# Fitting a nanobody to the loops and helices of a CinA domain

The target is a bacterial CinA C-terminal domain-containing protein, and the site on it poses a mixed chemical problem. Acidic side chains and exposed backbone groups lie beside small nonpolar patches, so a binder must replace the water around the polar groups while finding carbon surface to lean on. Structures and binding effects here are all computed, and none has been measured.

Target sequence: MEKTGYAAETLIEHLREKHLTLGFAESCTGGLAAAAVVAVPGASDVFCGSVVSYANEVKHDLLGVPDTVLESAGAVSAPCALQMARGALDALGCDIAVSVTGIAGPGGGTEKKPVGTVYIAVASECGARGVRLSLGEAGGRQEIREAAVAAMLRLARAEAERILPF

Starting nanobody: QVQLQESGGGLVQAGGSLRLSCVASGRLRGNNIVVWFRQAPGKERKFVAAIKHRVTKYAESVKGRFTISRDNAKNTVHLQMNSLKPEDTAVYYCHSIYGYRGESYWGKGTQVTVSS

Predicted structure:
Amino acid sequence: MEKTGYAAETLIEHLREKHLTLGFAESCTGGLAAAAVVAVPGASDVFCGSVVSYANEVKHDLLGVPDTVLESAGAVSAPCALQMARGALDALGCDIAVSVTGIAGPGGGTEKKPVGTVYIAVASECGARGVRLSLGEAGGRQEIREAAVAAMLRLARAEAERILPF
Amino acid sequence: QVQLQESGGGLVQAGGSLRLSCVASGRLRGNNIVVWFRQAPGKERKFVAAIKHRVTKYAESVKGRFTISRDNAKNTVHLQMNSLKPEDTAVYYCHSIYGYRGESYWGKGTQVTVSS
Repeated sequence: MEKTGYAAETLIEHLREKHLTLGFAESCTGGLAAAAVVAVPGASDVFCGSVVSYANEVKHDLLGVPDTVLESAGAVSAPCALQMARGALDALGCDIAVSVTGIAGPGGGTEKKPVGTVYIAVASECGARGVRLSLGEAGGRQEIREAAVAAMLRLARAEAERILPF
Repeated sequence: QVQLQESGGGLVQAGGSLRLSCVASGRLRGNNIVVWFRQAPGKERKFVAAIKHRVTKYAESVKGRFTISRDNAKNTVHLQMNSLKPEDTAVYYCHSIYGYRGESYWGKGTQVTVSS
């Protein structure tokens, strides 16, 4: 918990120094990534917002995730996370967008994608890339969601360091 | 789909000022880079100024005389040109570059003529 607050603080300061802006595409986190960032005074200097695309139709309509991806790989998948991040980059007009989609539980897991399976992705001028996380040992539903937020903030920071100065 | 339209050019005496505007038909986002270029007769287009979010850059030849700014409410980027010189005579073009997609758009240009 304290680590996430520190991570958000340092991320905001780093983004401010580089004149970069941040946005999110959330699903299983339900706005927790946005809340973590907004909790930092001065976040409005760098934070554009978050699209909480919980339903598949919202992922499609607001973030442009293709129906073919949702119908084949599904919402909890690398292709979906990548498209969510790219969609948020376009929709929010930010420099960095980080997405998250996953299975926070207690239900919804499968043998191939158990509870705690979470995909995150980041998009920027450098392209887009994703990471699959296995967060089942974080605890219950809330702990999985919070662990996902912590990973999103680290991915955003890593991407900010990759972006060349304007 | 985005169209850019420049305005504000004209004839002005050396030492005078002009304010150019570039209005976009689509919403300009903070991550769009908007650049002013100019092209004198028979020469290549040359960089003048750029803006991304609140960060600005200028060609050495115009630093201190020109100011680029953004008005998000009006979807417009401005170039304030002060202390104009005859060598500033050119067609001025507005250019927008969209972030990670790399799409770019050009306006049709506006003529600036600075007389002695």

Residues are numbered sequentially along each chain, not by an antibody scheme. At the start, the binder's CDR1 lies against target Gly93 and Cys94 and reaches Phe166. CDR2 also meets Phe166, along with His19, Thr21, Asp95 and Glu125, while CDR3 faces the helix bearing Arg86, Leu89 and Asp90. Each mutant is made from, and compared with, the best design so far, called the working design.

## Around target Phe166, Leu89 and Gly93

Binder Ile33, in CDR1, rests against target Phe166, and the first mutant carries I33F. The modelled interaction gets weaker, and no reliable binding arrangement emerges. Two aromatic rings can pair well, but this spot may lack room for a second one.

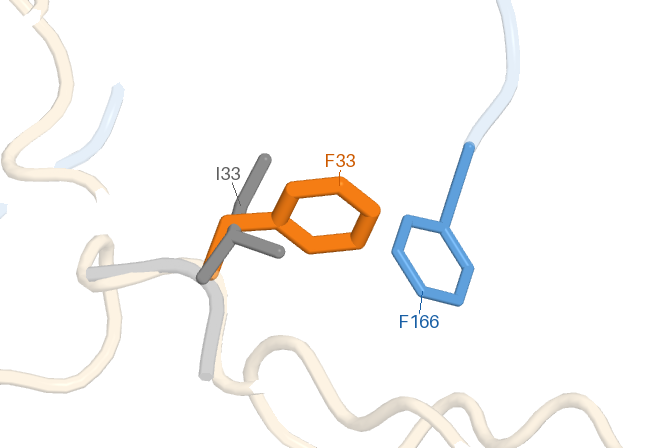
I33F beside target Phe166, with the old side chain gray, the new one orange and target residues blue. The close-ups each come from a single predicted structure, whose polar contacts are dashed; some don't hold up in repeat predictions, and the text doesn't count them.

In CDR3, Y100S removes a ring that lies on target Arg86 and Leu89. The replacement is predicted to be neutral and is not kept. Serine only grazes Asp90, Ser124 and Glu125, so the ring seems dispensable in this background.

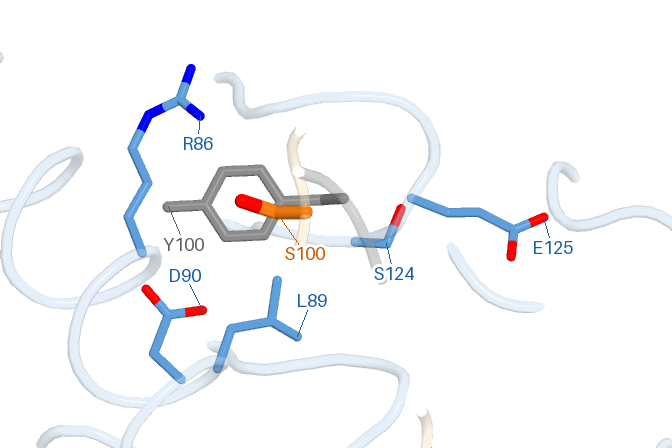
Y100S with target Arg86, Leu89, Asp90, Ser124 and Glu125.

R29P replaces a CDR1 arginine that leans on target Gly93. Predicted affinity increases, and this mutant becomes the working design. Proline hardly touches Gly93, but binder Arg27 gains a hydrogen bond to the backbone of target Asp90. Proline restricts backbone rotation, so it may help by shaping the loop for its neighbour.

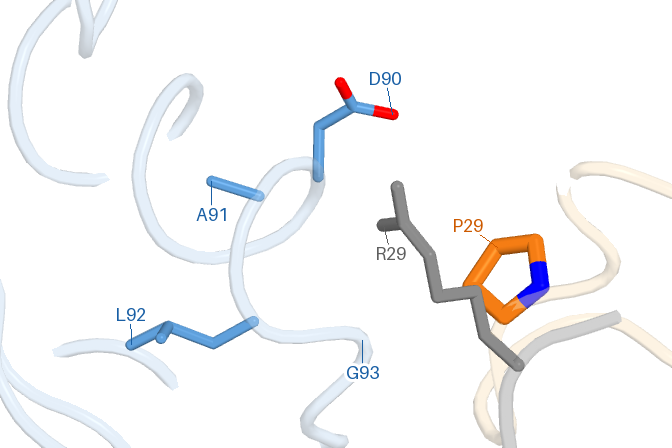
R29P with target Asp90, Ala91, Leu92 and Gly93.

I33K puts a charged side chain in place of the isoleucine on target Phe166. The modelled interface deteriorates, and the binder's placement becomes uncertain. Since both a ring and a long cation fare poorly, the position probably favors a compact nonpolar shape.

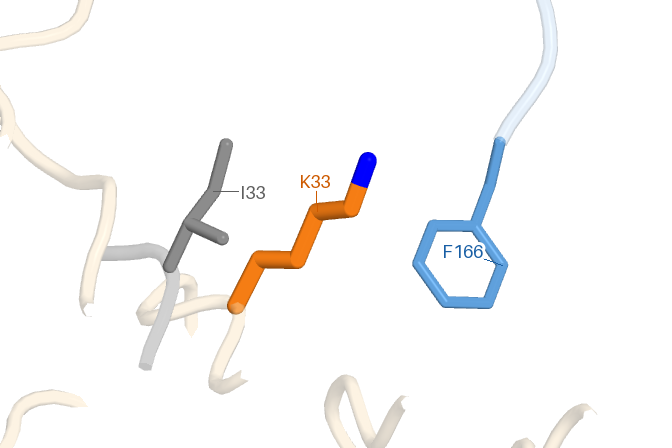
I33K beside target Phe166.

Binder Ile51, in CDR2, only brushes target Phe166, and I51L moves its branch point outward. This is predicted to be deleterious, with no dependable model of the complex. So faint a contact does not explain the result, though packing within the nanobody might.

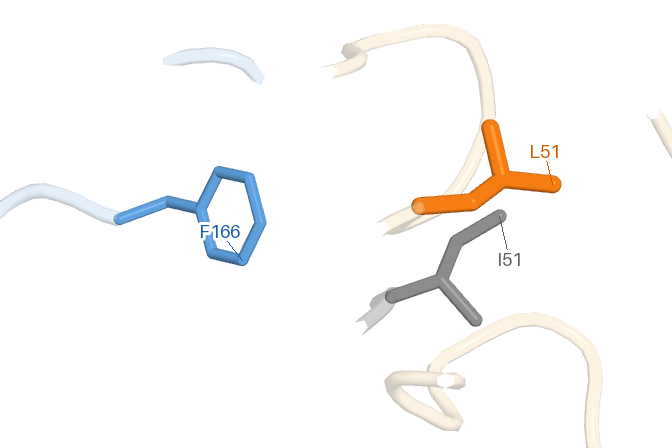
I51L near target Phe166.

G30I adds a branched side chain to a CDR1 glycine that just reaches target Gly93. The replacement is predicted to diminish binding, and no convincing complex forms. Glycine takes little space and permits unusual backbone angles, and either property could matter here.

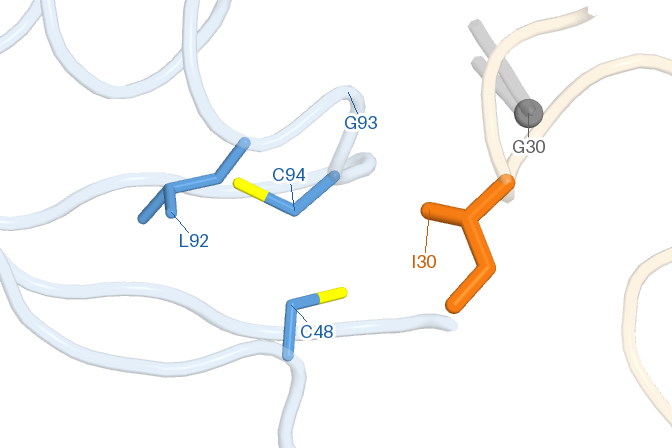
G30I with target Cys48, Leu92, Gly93 and Cys94.

## CDR3 and the middle of CDR1

Binder Gly99, in CDR3, has no lasting contact with the target. With G99K, the modelled interaction gets stronger, and the lysine joins the working design. It lies along target Glu125 and forms a salt bridge with it, a plausible source of the gain. Its neighbours also adjust: Tyr98 hydrogen-bonds to target Asp90, while Tyr100 leaves Asp90 and settles against Arg86 and Ser124.

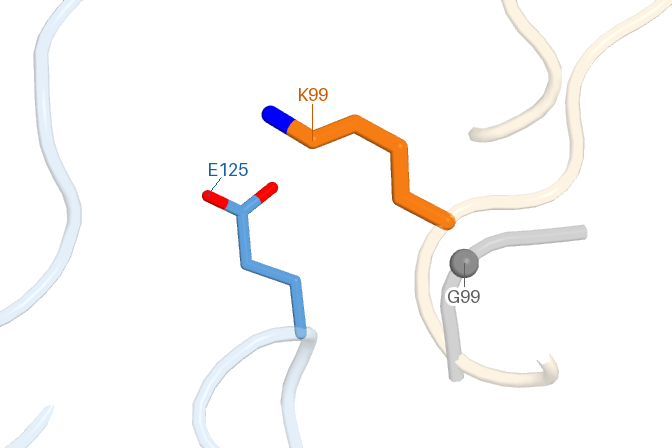
G99K with target Glu125.

G30L tries leucine at the CDR1 glycine that skims target Gly93. Predicted affinity decreases. Leu30 makes a backbone-to-backbone hydrogen bond with Gly93, but binder Lys52 loses its salt bridge to Glu125, and His53 loses its hydrogen bonds to Thr21 and Asp95. A local gain apparently comes at the price of disturbing CDR2.

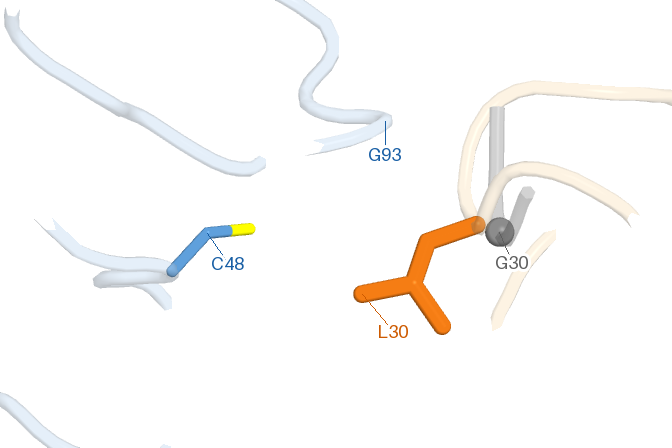
G30L with target Cys48 and Gly93.

The next mutant combines N31S and Y100F. Binder Asn31 contacts target Gly93 and Cys94 and hydrogen-bonds to the backbone of each, while Tyr100 covers Arg86, Leu89, Ala123, Ser124 and Glu125. The modelled interface improves, and both replacements are carried forward.

Ser31 keeps the backbone bond to Gly93, and Phe100 stays on Arg86, Leu89 and Ser124. Binder Lys99 loses its salt bridge, however, and Arg101 approaches the like charge of target Arg86. These contacts offer no clear explanation for the gain, and neither replacement can be credited alone.

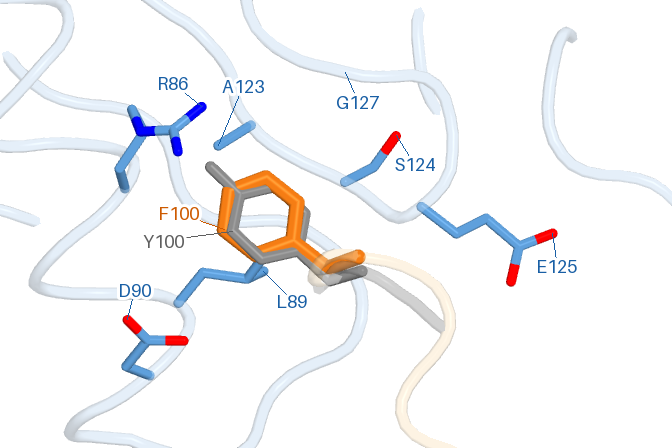
Y100F with target Arg86, Leu89, Asp90, Ala123, Ser124, Glu125 and Gly127.

F100G strips away the ring now lying on target Arg86, Leu89 and Ser124. The modelled interaction gets weaker. Glycine scarcely reaches Glu125, and binder Ser31 loses its backbone bond to Gly93, although the Lys99 salt bridge returns and Arg101 moves away from Arg86. Serine was tolerated here earlier, so the cost may reflect glycine's flexibility, or a greater reliance on the ring in this later design.

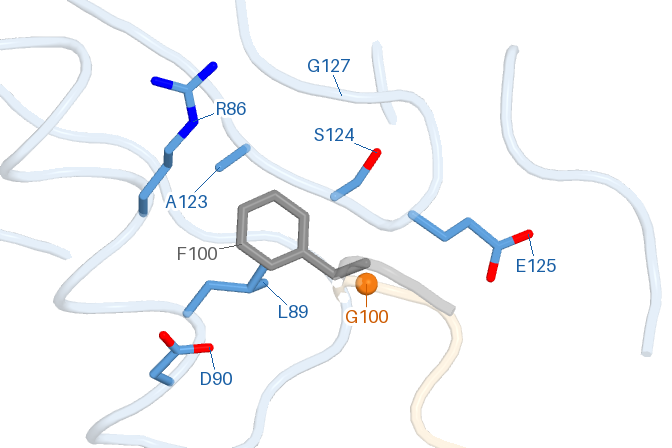
F100G with target Arg86, Leu89, Asp90, Ala123, Ser124, Glu125 and Gly127.

Y98N and F100E together alter the tyrosine that hydrogen-bonds to target Asp90 and the ring on Arg86, Leu89 and Ser124. Predicted affinity decreases sharply, and the binder finds no trustworthy position. Asparagine may be too short to reach Asp90, and glutamate may be repelled by Asp90 and Glu125, but their effects cannot be separated.

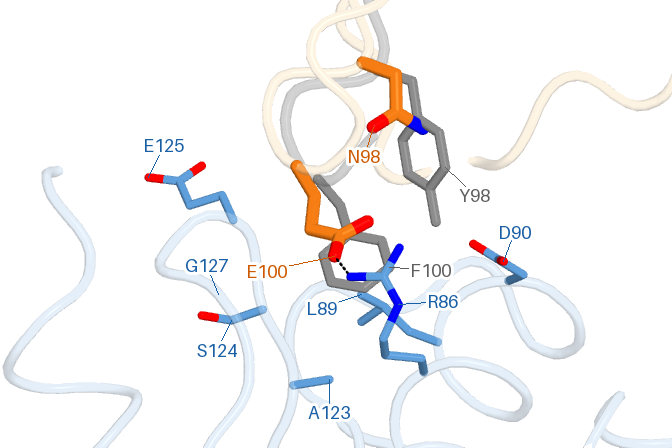
F100E and Y98N with target Arg86, Leu89, Asp90, Ala123, Ser124, Glu125 and Gly127.

## The target stretch from Asp90 to Asp95

Binder Arg27, in CDR1, hydrogen-bonds to the backbone of target Asp90 and Ala91. R27H is predicted to be deleterious. Histidine makes only a glancing contact with Asp90. Carbonyls at the end of a helix suit a positive hydrogen-bond donor, and the shorter, mostly neutral histidine is probably a poor substitute.

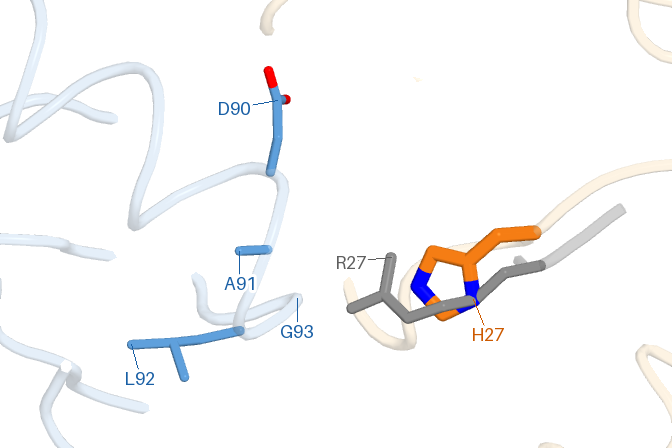
R27H with target Asp90, Ala91, Leu92 and Gly93.

R27G removes the side chain behind those same backbone bonds altogether. The modelled interface deteriorates severely, leaving no credible complex. Both results suggest that arginine's reach and charge anchor this end of CDR1.

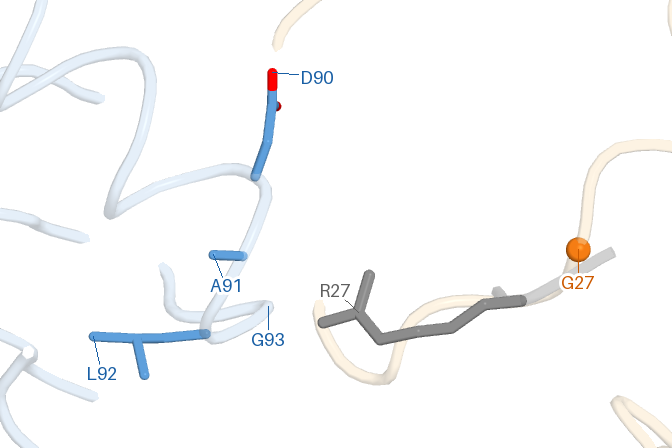
R27G with target Asp90, Ala91, Leu92 and Gly93.

In CDR2, K52I replaces a lysine that forms a salt bridge with target Asp95 and leans on Phe166. It is predicted to diminish binding greatly, and no well-defined arrangement remains. Lysine offers carbon to the ring and charge to the acid, whereas isoleucine would leave Asp95 without that partner.

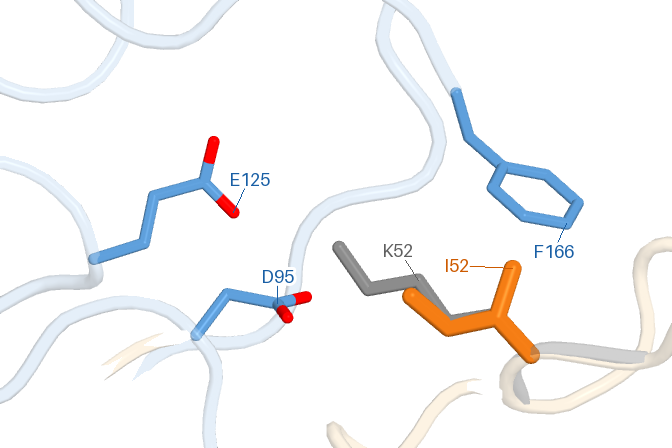
K52I laid onto the working design's pose, with target Asp95, Glu125 and Phe166.

G30T places a small polar side chain where binder Gly30 lightly touches target Gly93. The modelled interaction gets weaker. Threonine's contact is just as light, and binder His53 loses its hydrogen bonds to Thr21 and Asp95, even as Lys99 regains its salt bridge and Arg101 withdraws from Arg86. Isoleucine, leucine and threonine all fall short, which points to a need for glycine's size or backbone freedom.

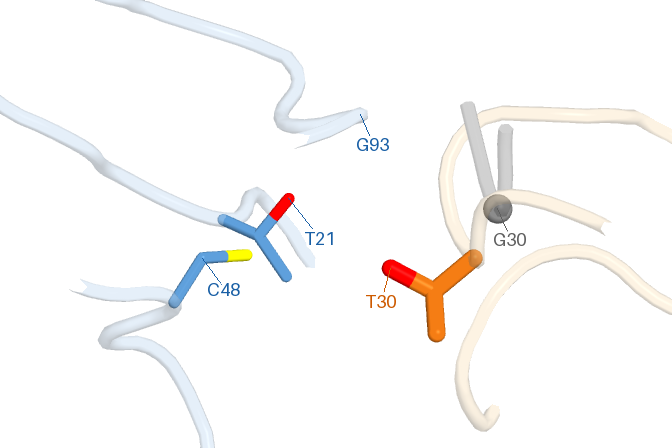
G30T with target Thr21, Cys48 and Gly93.

## CDR2 between target His19 and Phe166

Binder Val55 touches target His19 and Phe166, and V55W enlarges it considerably. The replacement is predicted to boost binding and enters the working design. Tryptophan keeps both contacts and spreads onto Leu20, Thr21 and Val46, so it probably covers surface that valine cannot reach. Binder Lys52 gains a hydrogen bond to the His19 backbone and Ser31 settles against Asp95, while His53 gives up its bond to Asp95.

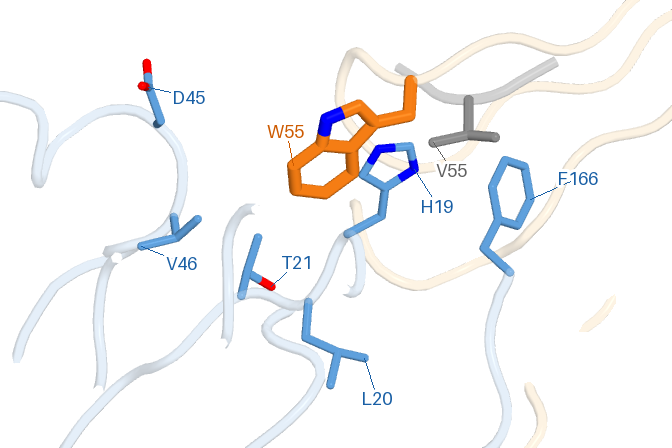
V55W with target His19, Leu20, Thr21, Asp45, Val46 and Phe166.

I51V shortens the isoleucine at the fringe of target Phe166. Predicted affinity is essentially unchanged, and the working design keeps isoleucine. Valine touches Phe166 just as faintly, and binder Arg54 loses a hydrogen bond to the Asp45 backbone. Unlike leucine, valine retains isoleucine's branching next to the backbone, which may be why it is tolerated.

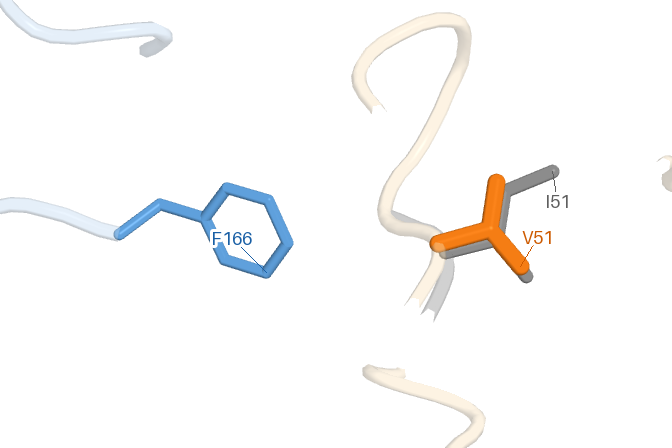
I51V near target Phe166.

## What the target wants from a binder

The best design overall carries R29P, N31S, V55W, G99K and Y100F. Its interface is modelled with confidence, and it is predicted to bind far better than the starting nanobody.

Final sequence: QVQLQESGGGLVQAGGSLRLSCVASGRLPGSNIVVWFRQAPGKERKFVAAIKHRWTKYAESVKGRFTISRDNAKNTVHLQMNSLKPEDTAVYYCHSIYKFRGESYWGKGTQVTVSS

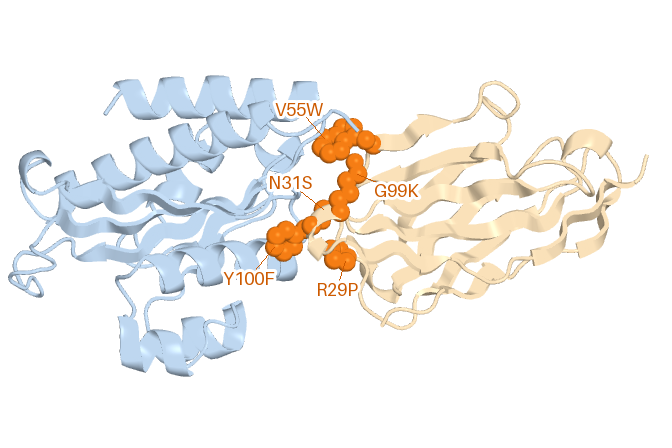
The whole final complex, with the target pale blue, the binder pale orange and side chains that differ from the start as orange spheres.

The predictions favor long, positive side chains at two binder anchors: Arg27 on the backbone of target Asp90 and Ala91, and Lys52 on Asp95. Lysine is also favored at position 99, beside Glu125, although its salt bridge comes and goes. Binder Arg54 pairs with Asp45, Arg101 and Tyr98 engage Asp90, His53 bonds to Thr21, and Lys57 holds Phe166, but none of these is tested alone.

For packing, the predictions favor a broad aromatic residue at 55, compact isoleucine at 33, and isoleucine or valine at 51. Phenylalanine at 100 and serine at 31 are supported as a pair. In CDR1, proline at 29 and glycine at 30 are preferred, probably for the loop shape they allow.

The changes to avoid are shortening Arg27, removing the charge of Lys52, adding bulk at 30 or 33, placing leucine at 51 or glycine at 100, and combining Asn98 with Glu100. In these models, extra size pays where there is open target surface to cover, as at position 55, and a new contact is worth little if it unsettles a neighbouring loop.